# Editing a helical minibinder against a DUF4325 protein

The target was a bacterial DUF4325 domain-containing protein, and the starting design was an 89-residue minibinder. Every structure and binding change here came from a computational model, and none was measured.

Target sequence: MELKKILGSSLATNPKQGKSFFSSLNKAAKGSNEIEISFEGIELLSSAFLNESIGKFVMMFPDKESNVKFIYPSDQPIFETKVNDVLDNVKMGDKYDEWLENAQTH

Starting binder: MSEEELFELVDLILEIMRENGYQSREEAEAISAKKSSRGKLAEIYGSLPEDEREFFRMALLENAILLIREAIKYMGKEEFVKEVRKRLN

Predicted structure:
């Protein structure tokens, strides 16, 4: 999956984009056991986007985390740090509890 | 913080790291390439509606915070703060 092509933008900064990418992840997971996410061509990446997409996916499907592979552009070493921070936060469990609470109140 | 101020903050942290012997060649080259793309990012920023500009600025602030964290891991908090103070005079 090439993130830039799916978003139609070199910016991955908006939570709305994150929700859209989460839908693409769900569809890809139905068709394959392995998912490869490329950040090639992305100029700016935020935790707001990641939390709503990759973070939410791994929170809901923790058994699939090992099947998700990342390709980071060599000119953006900070992207791996951002993704790892998001995934570490999911493992603490706080985000899942907050997500459940919000879903029940809607 | 303005988008220009956020870029200036990133540049300051990178300069401190480089001057204090941060020697990862891959990271130094990636940081230098990011600095050279600054004009492109500023142009993209200027074309965005205000709500997208806000998300852009938050992402830049996040970058600066992570670079501060990396600088502190590399050189220690006391030395990093000392270097920051030298440049804010």
């Amino acid at each position: 999956m090439e993130l830039k092509k799916i978003l139609g933008s070199s910016l991955a900064t908006n939570p709305k984009q994150g929700k859209s990418f989460f839908s693409s992840l769900n569809k890809a997971a139905k068709g394959s056991n392995e998912i490869e996410i490329s950040f090639e061509g992305i100029e700016l990446l935020s935790s707001a986007f990641l939390n709503e997409s990759i973070g939410k996916f791994v929170m809901m499907f923790p058994d699939k985390e090992s099947n998700v592979k990342f390709i980071y552009p060599s000119d953006q070493p900070i992207f791996e740090t951002k993704v790892n921070d998001v995934l570490d936060n999911v493992k603490m469990g706080d985000k899942y509890d907050e997500w459940l609470e919000n879903a029940q109140t809607h | 913080m303005s988008e220009e101020e956020l870029f200036e903050l990133v540049d300051l942290i990178l300069e401190i790291m480089r001057e204090n012997g941060y020697q990862s060649r891959e990271e130094a080259e990636a940081i230098s390439a990011k600095k050279s793309s600054r004009g492109k990012l500023a142009e993209i920023y200027g074309s965005l509606p205000e709500d997208e500009r806000e998300f852009f600025r938050m992402a830049l602030l996040e970058n600066a915070i992570l670079l501060i964290r990396e600088a502190i891991k590399y050189m220690g908090k006391e030395e990093f703060v000392k270097e920051v103070r030298k440049r804010l005079n």

The binder lay against the target with its second and third helices. Along helix 3, Glu52 hydrogen-bonded to target Asn14, Glu62 engaged target Ser47 and Lys82, and Arg69 paired with target Asp85. Binder Ile44, Leu48 and Phe56 gathered around target Leu11. On helix 2, Lys40 and Leu41 met target Glu43, while Ala30 rested on target Pro77.

1. The first mutant changed binder Leu41 to Lys, and the modelled interface deteriorated. Leucine had rested against target Glu43, whereas lysine only grazed it, forming no salt bridge despite its opposite charge. Binder Asn63 also lost its hydrogen bond to target Lys82.

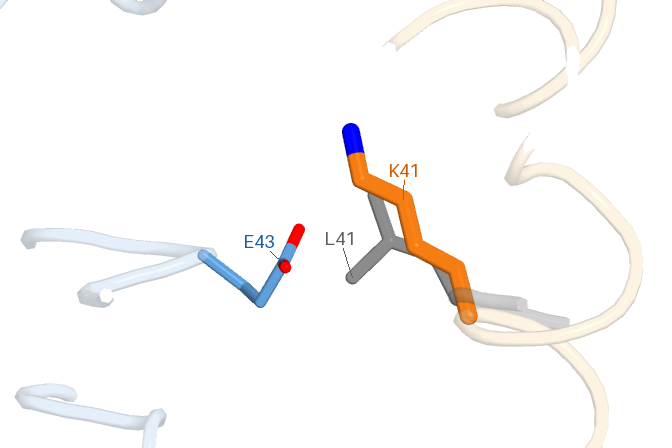
Leu41 to Lys beside target Glu43, with the old side chain gray, the new one orange and the target blue. Each close-up shows one of several predicted models, with close polar atoms joined by dashes; the description keeps to bonds found in a majority of the models.

2. Ala30 to Asn with Glu62 to Ile underperformed badly in silico. The mutant could not be placed reliably on the target. Isoleucine cannot reproduce glutamate's hydrogen bonds to target Ser47 or its salt bridge to Lys82, a likely cost, though the edit beside target Pro77 may also have contributed.

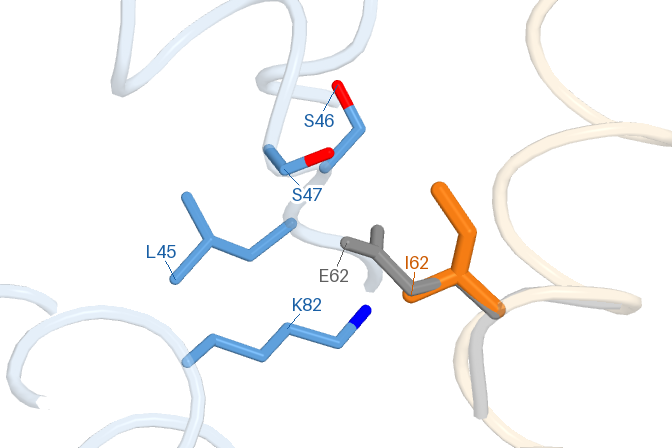
Glu62 to Ile, laid onto the earlier pose, with target Leu45, Ser46, Ser47 and Lys82.

3. With Glu52 to Arg alone, the modelled interface deteriorated sharply. Glutamate had hydrogen-bonded to target Asn14, and the mutant had no dependable predicted position. The longer side chain or the reversed charge may have disrupted this end of helix 3.

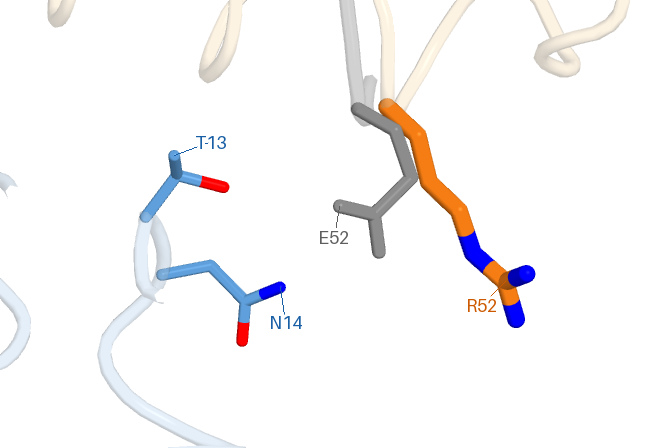
Glu52 to Arg near target Thr13 and Asn14.

4. Leu41 to Phe plus Leu48 to Ile underperformed the running best in silico. In the binder's loop, Ile48 still touched target Leu11, but Phe41 lost hold of target Glu43 and the binder shifted, bringing its Leu14 and Tyr22 against target Pro77. The ring may have fitted poorly, though neither edit was tested alone.

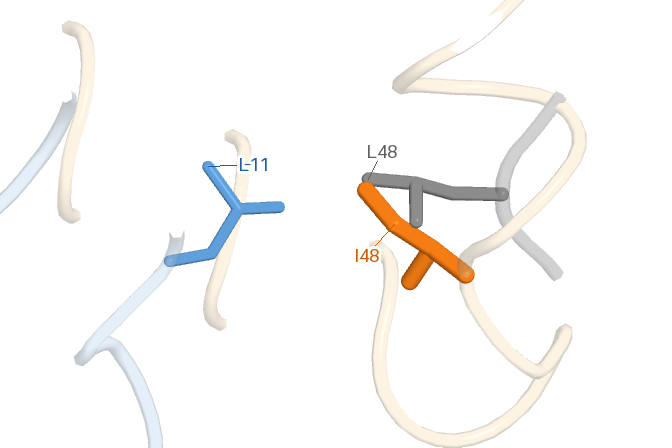
Leu48 to Ile beside target Leu11.

5. Pairing Glu62 to Gln with Leu67 to Phe made the modelled interface deteriorate greatly. No trustworthy arrangement emerged. Glutamine keeps glutamate's shape but lacks the charge that paired with target Lys82, which suggests that charge mattered. Binder Leu67 had made no steady contact, but extra bulk there could also have hurt.

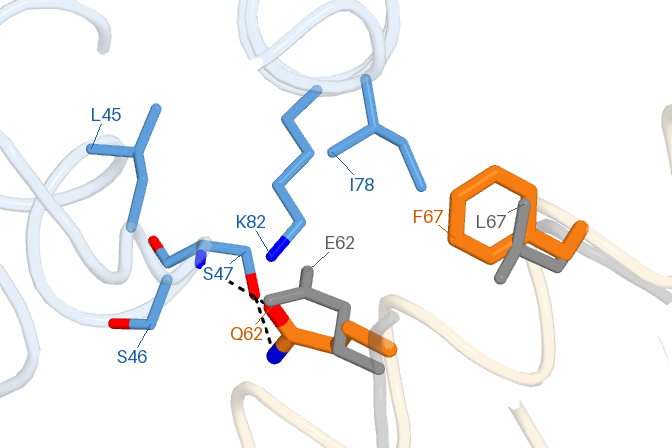
Glu62 to Gln and Leu67 to Phe with target Leu45, Ser46, Ser47, Ile78 and Lys82.

6. Lys34 to Ala left the modelled interface essentially unchanged. This helix 2 lysine had only brushed target Glu43 and Gln76, so there was apparently little to lose. The starting design remained the running best.

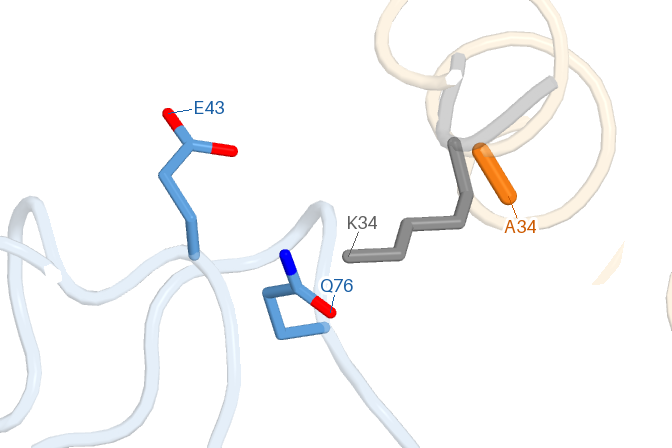
Lys34 to Ala near target Glu43 and Gln76.

7. A mutant carrying Ala59 to Gly and Leu66 to Glu underperformed in silico. Glu66 gained a salt bridge to target Lys82 but gave up leucine's contact with target Ile78, while Gly59 scarcely reached target Leu44 and Ser46. Binder Arg69 also lost its bridge to target Asp85. These losses, perhaps with glycine's tendency to loosen helices, seem to have outweighed the new pair.

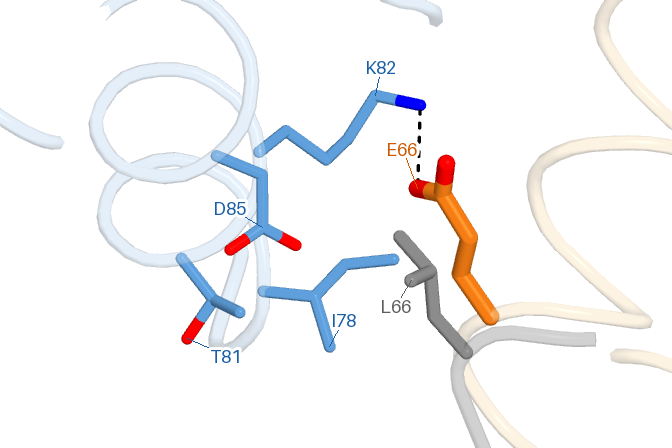
Leu66 to Glu with target Ile78, Thr81, Lys82 and Asp85.

8. With Ser37 to Arg and Asn63 to Asp, the modelled interface improved. Serine had hardly reached target Glu43, but the long arginine formed a salt bridge with it. Asp63 stayed against target Ile78 and turned a hydrogen bond to target Lys82 into a salt bridge, and binder Leu67 settled onto Ile78 too. Either charge match could explain the gain. Both edits entered the running best.

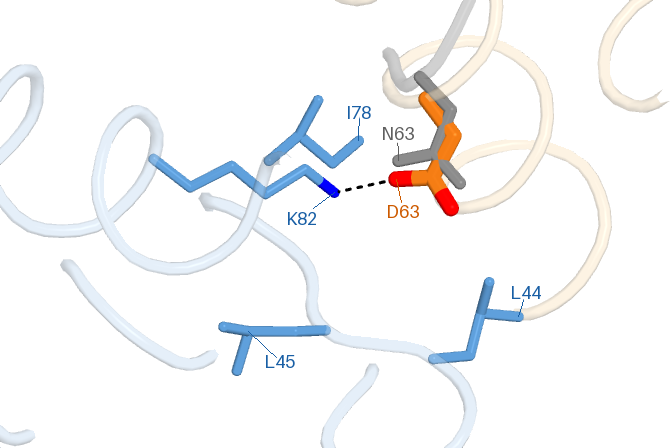
Asn63 to Asp with target Leu44, Leu45, Ile78 and Lys82.

9. Leu41 to Lys, made on this new background, underperformed in silico. This time lysine kept the contact with target Glu43, and binder Arg37 gained a salt bridge to target Asp75, so the contacts did not explain the decline.

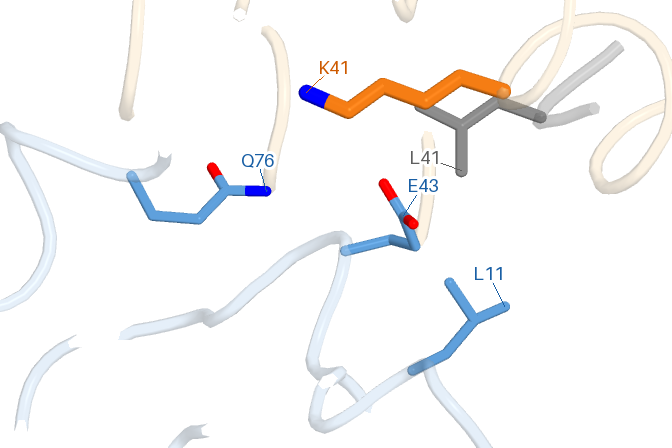
Leu41 to Lys with target Leu11, Glu43 and Gln76.

10. Glu27 to Tyr together with Leu66 to Val outperformed the running best in silico. Glutamate had only skimmed target Ser74, whereas tyrosine lay against target Pro77, a common pairing of an aromatic ring with proline. Binder Glu26 also reached that proline, and binder Glu29 met target Ser74 and Asp75. The smaller Val66 kept nonpolar contact with target Ile78 and Thr81. Both edits were carried forward.

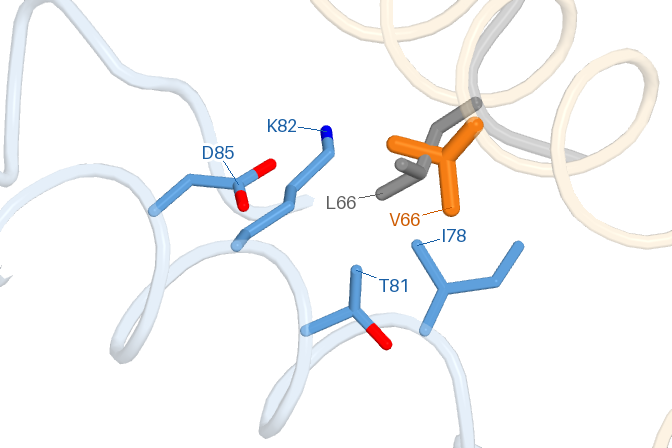
Leu66 to Val with target Ile78, Thr81, Lys82 and Asp85.

11. After Leu60 to Gln and Glu62 to Tyr, the modelled interface deteriorated severely, leaving no reliable placement. Leu60 had offered target Leu44 a nonpolar partner, and Glu62 had bonded to target Ser47 and Lys82. A polar amide at the first site or a bulky, neutral ring at the second could each have been responsible.

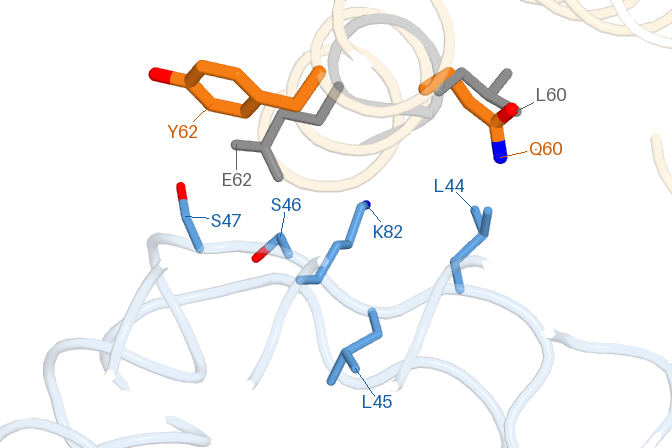
Glu62 to Tyr and Leu60 to Gln, laid onto the earlier pose, with target Leu44, Leu45, Ser46, Ser47 and Lys82.

12. The single edit Lys40 to Arg improved the modelled interface. By this stage Lys40 had no steady target contact, and arginine restored the salt bridge to target Glu43, probably helped by its longer reach and broad charged tip. Binder Arg37 traded its own bridge for a hydrogen bond to that glutamate's backbone. This mutant became the running best.

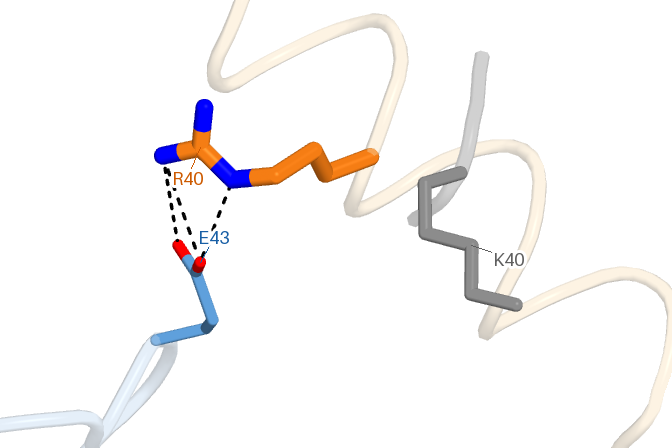
Lys40 to Arg beside target Glu43.

13. Reverting Tyr27 to Glu underperformed in silico. The ring's contact with target Pro77 vanished, as did those of binder Glu26 with that proline and binder Glu29 with target Ser74. This isolated a contribution from tyrosine, which appeared to seat its neighbours as well.

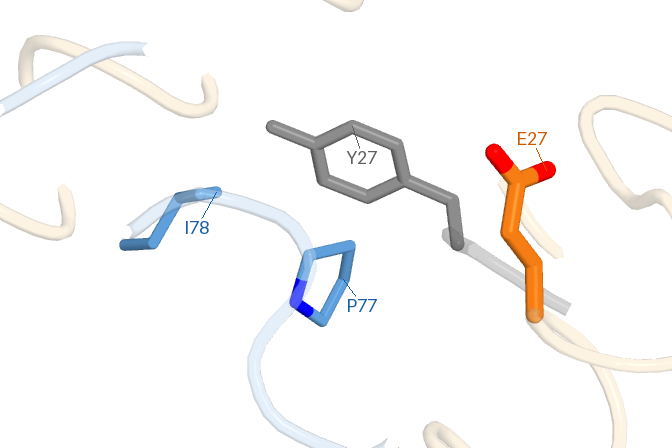
Tyr27 to Glu near target Pro77 and Ile78.

14. Arg37 to Tyr with Leu67 to Val caused a steep deterioration in the modelled interface. Tyr37 kept the hydrogen bond to the backbone of target Glu43 and added one to Gln76. However, Val67 fell short of target Ile78, and binder Glu29 let go of target Ser74 and Asp75. Lost packing, lost positive charge or both may have been the cause.

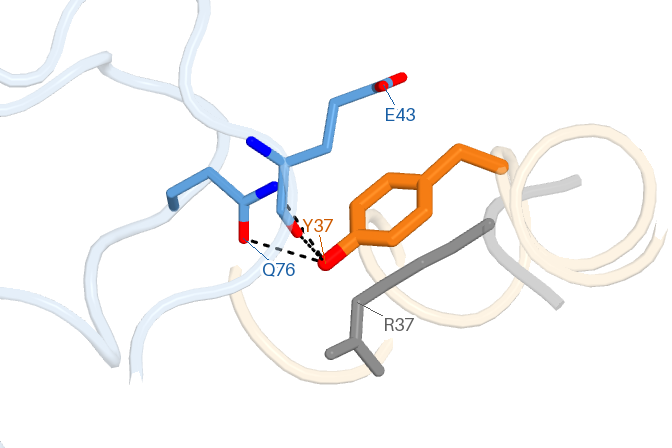
Arg37 to Tyr, with the old binder laid onto the new pose, beside target Glu43 and Gln76.

15. The mutant combining Met17 to Lys and Leu41 to Lys underperformed by a wide margin in silico. Lys41 hydrogen-bonded to the backbone of target Glu43, but binder Glu26 and Glu29 lost target Pro77 and Ser74, respectively. Position 17, on helix 1, had no steady target contact before or after, so any harm there was presumably indirect, perhaps through the binder's fold.

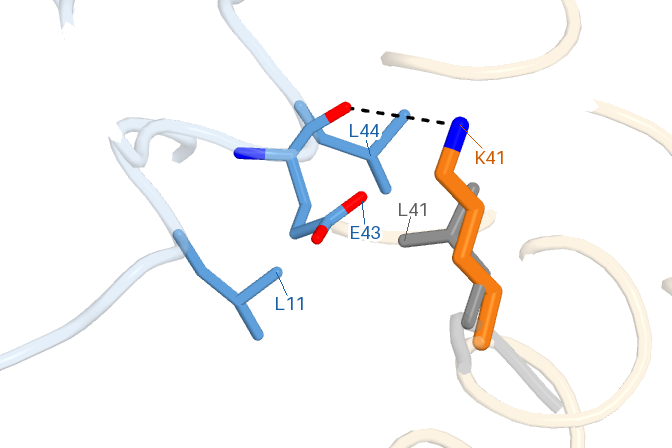
Leu41 to Lys with target Leu11, Glu43 and Leu44.

16. With Leu41 to Val and Ala59 to Val, the modelled interface deteriorated greatly. Val41 still met target Glu43, and Val59 still met target Thr13, Leu44 and Ser46. Binder Phe55 lost target Thr13, which hardly explains so large a drop. Valine's branched side chain suits helices poorly and may have crowded position 59.

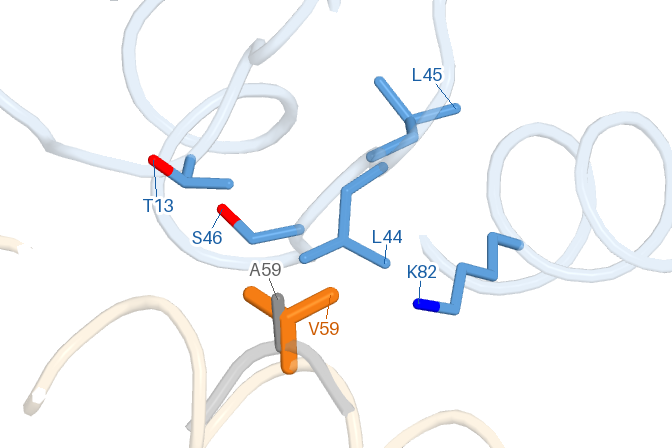
Ala59 to Val with target Thr13, Leu44, Leu45, Ser46 and Lys82.

The overall best was mutant 12, which far outperformed the start in silico and had a confidently predicted interface. It carried Glu27 to Tyr, Ser37 to Arg, Lys40 to Arg, Asn63 to Asp and Leu66 to Val.

Final binder: MSEEELFELVDLILEIMRENGYQSREYAEAISAKKSRRGRLAEIYGSLPEDEREFFRMALLEDAIVLIREAIKYMGKEEFVKEVRKRLN

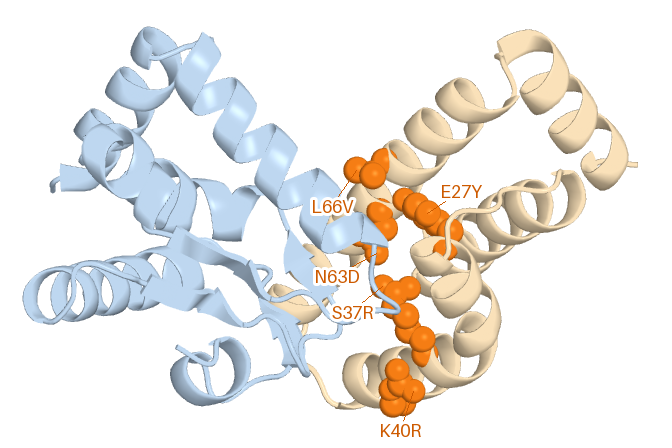
The final complex, with the target pale blue, the binder pale orange and side chains that differ from the start as orange spheres.

On binder helix 3, the predictions favored acidic side chains: Glu52 facing target Asn14, Glu62 facing target Ser47 and Lys82, and Asp63 sharing that lysine. Around them, the best model kept a small Ala59, nonpolar Val66 and Leu67 against target Ile78, and Arg69 opposite target Asp85. Binder Ile44, Leu48, Phe55 and Phe56 supplied further packing but were never varied. On helix 2, the predictions favored Tyr27 against target Pro77, with Arg37, Arg40 and Leu41 around target Glu43.

They argued against arginine at binder position 52 and against replacing Glu62, although that residue was only ever edited alongside another. Every mutant that replaced Leu41 also underperformed in silico, even with lysine beside the target's glutamate. Matching charges appeared to help where the side chain could reach its partner without giving up existing nonpolar packing.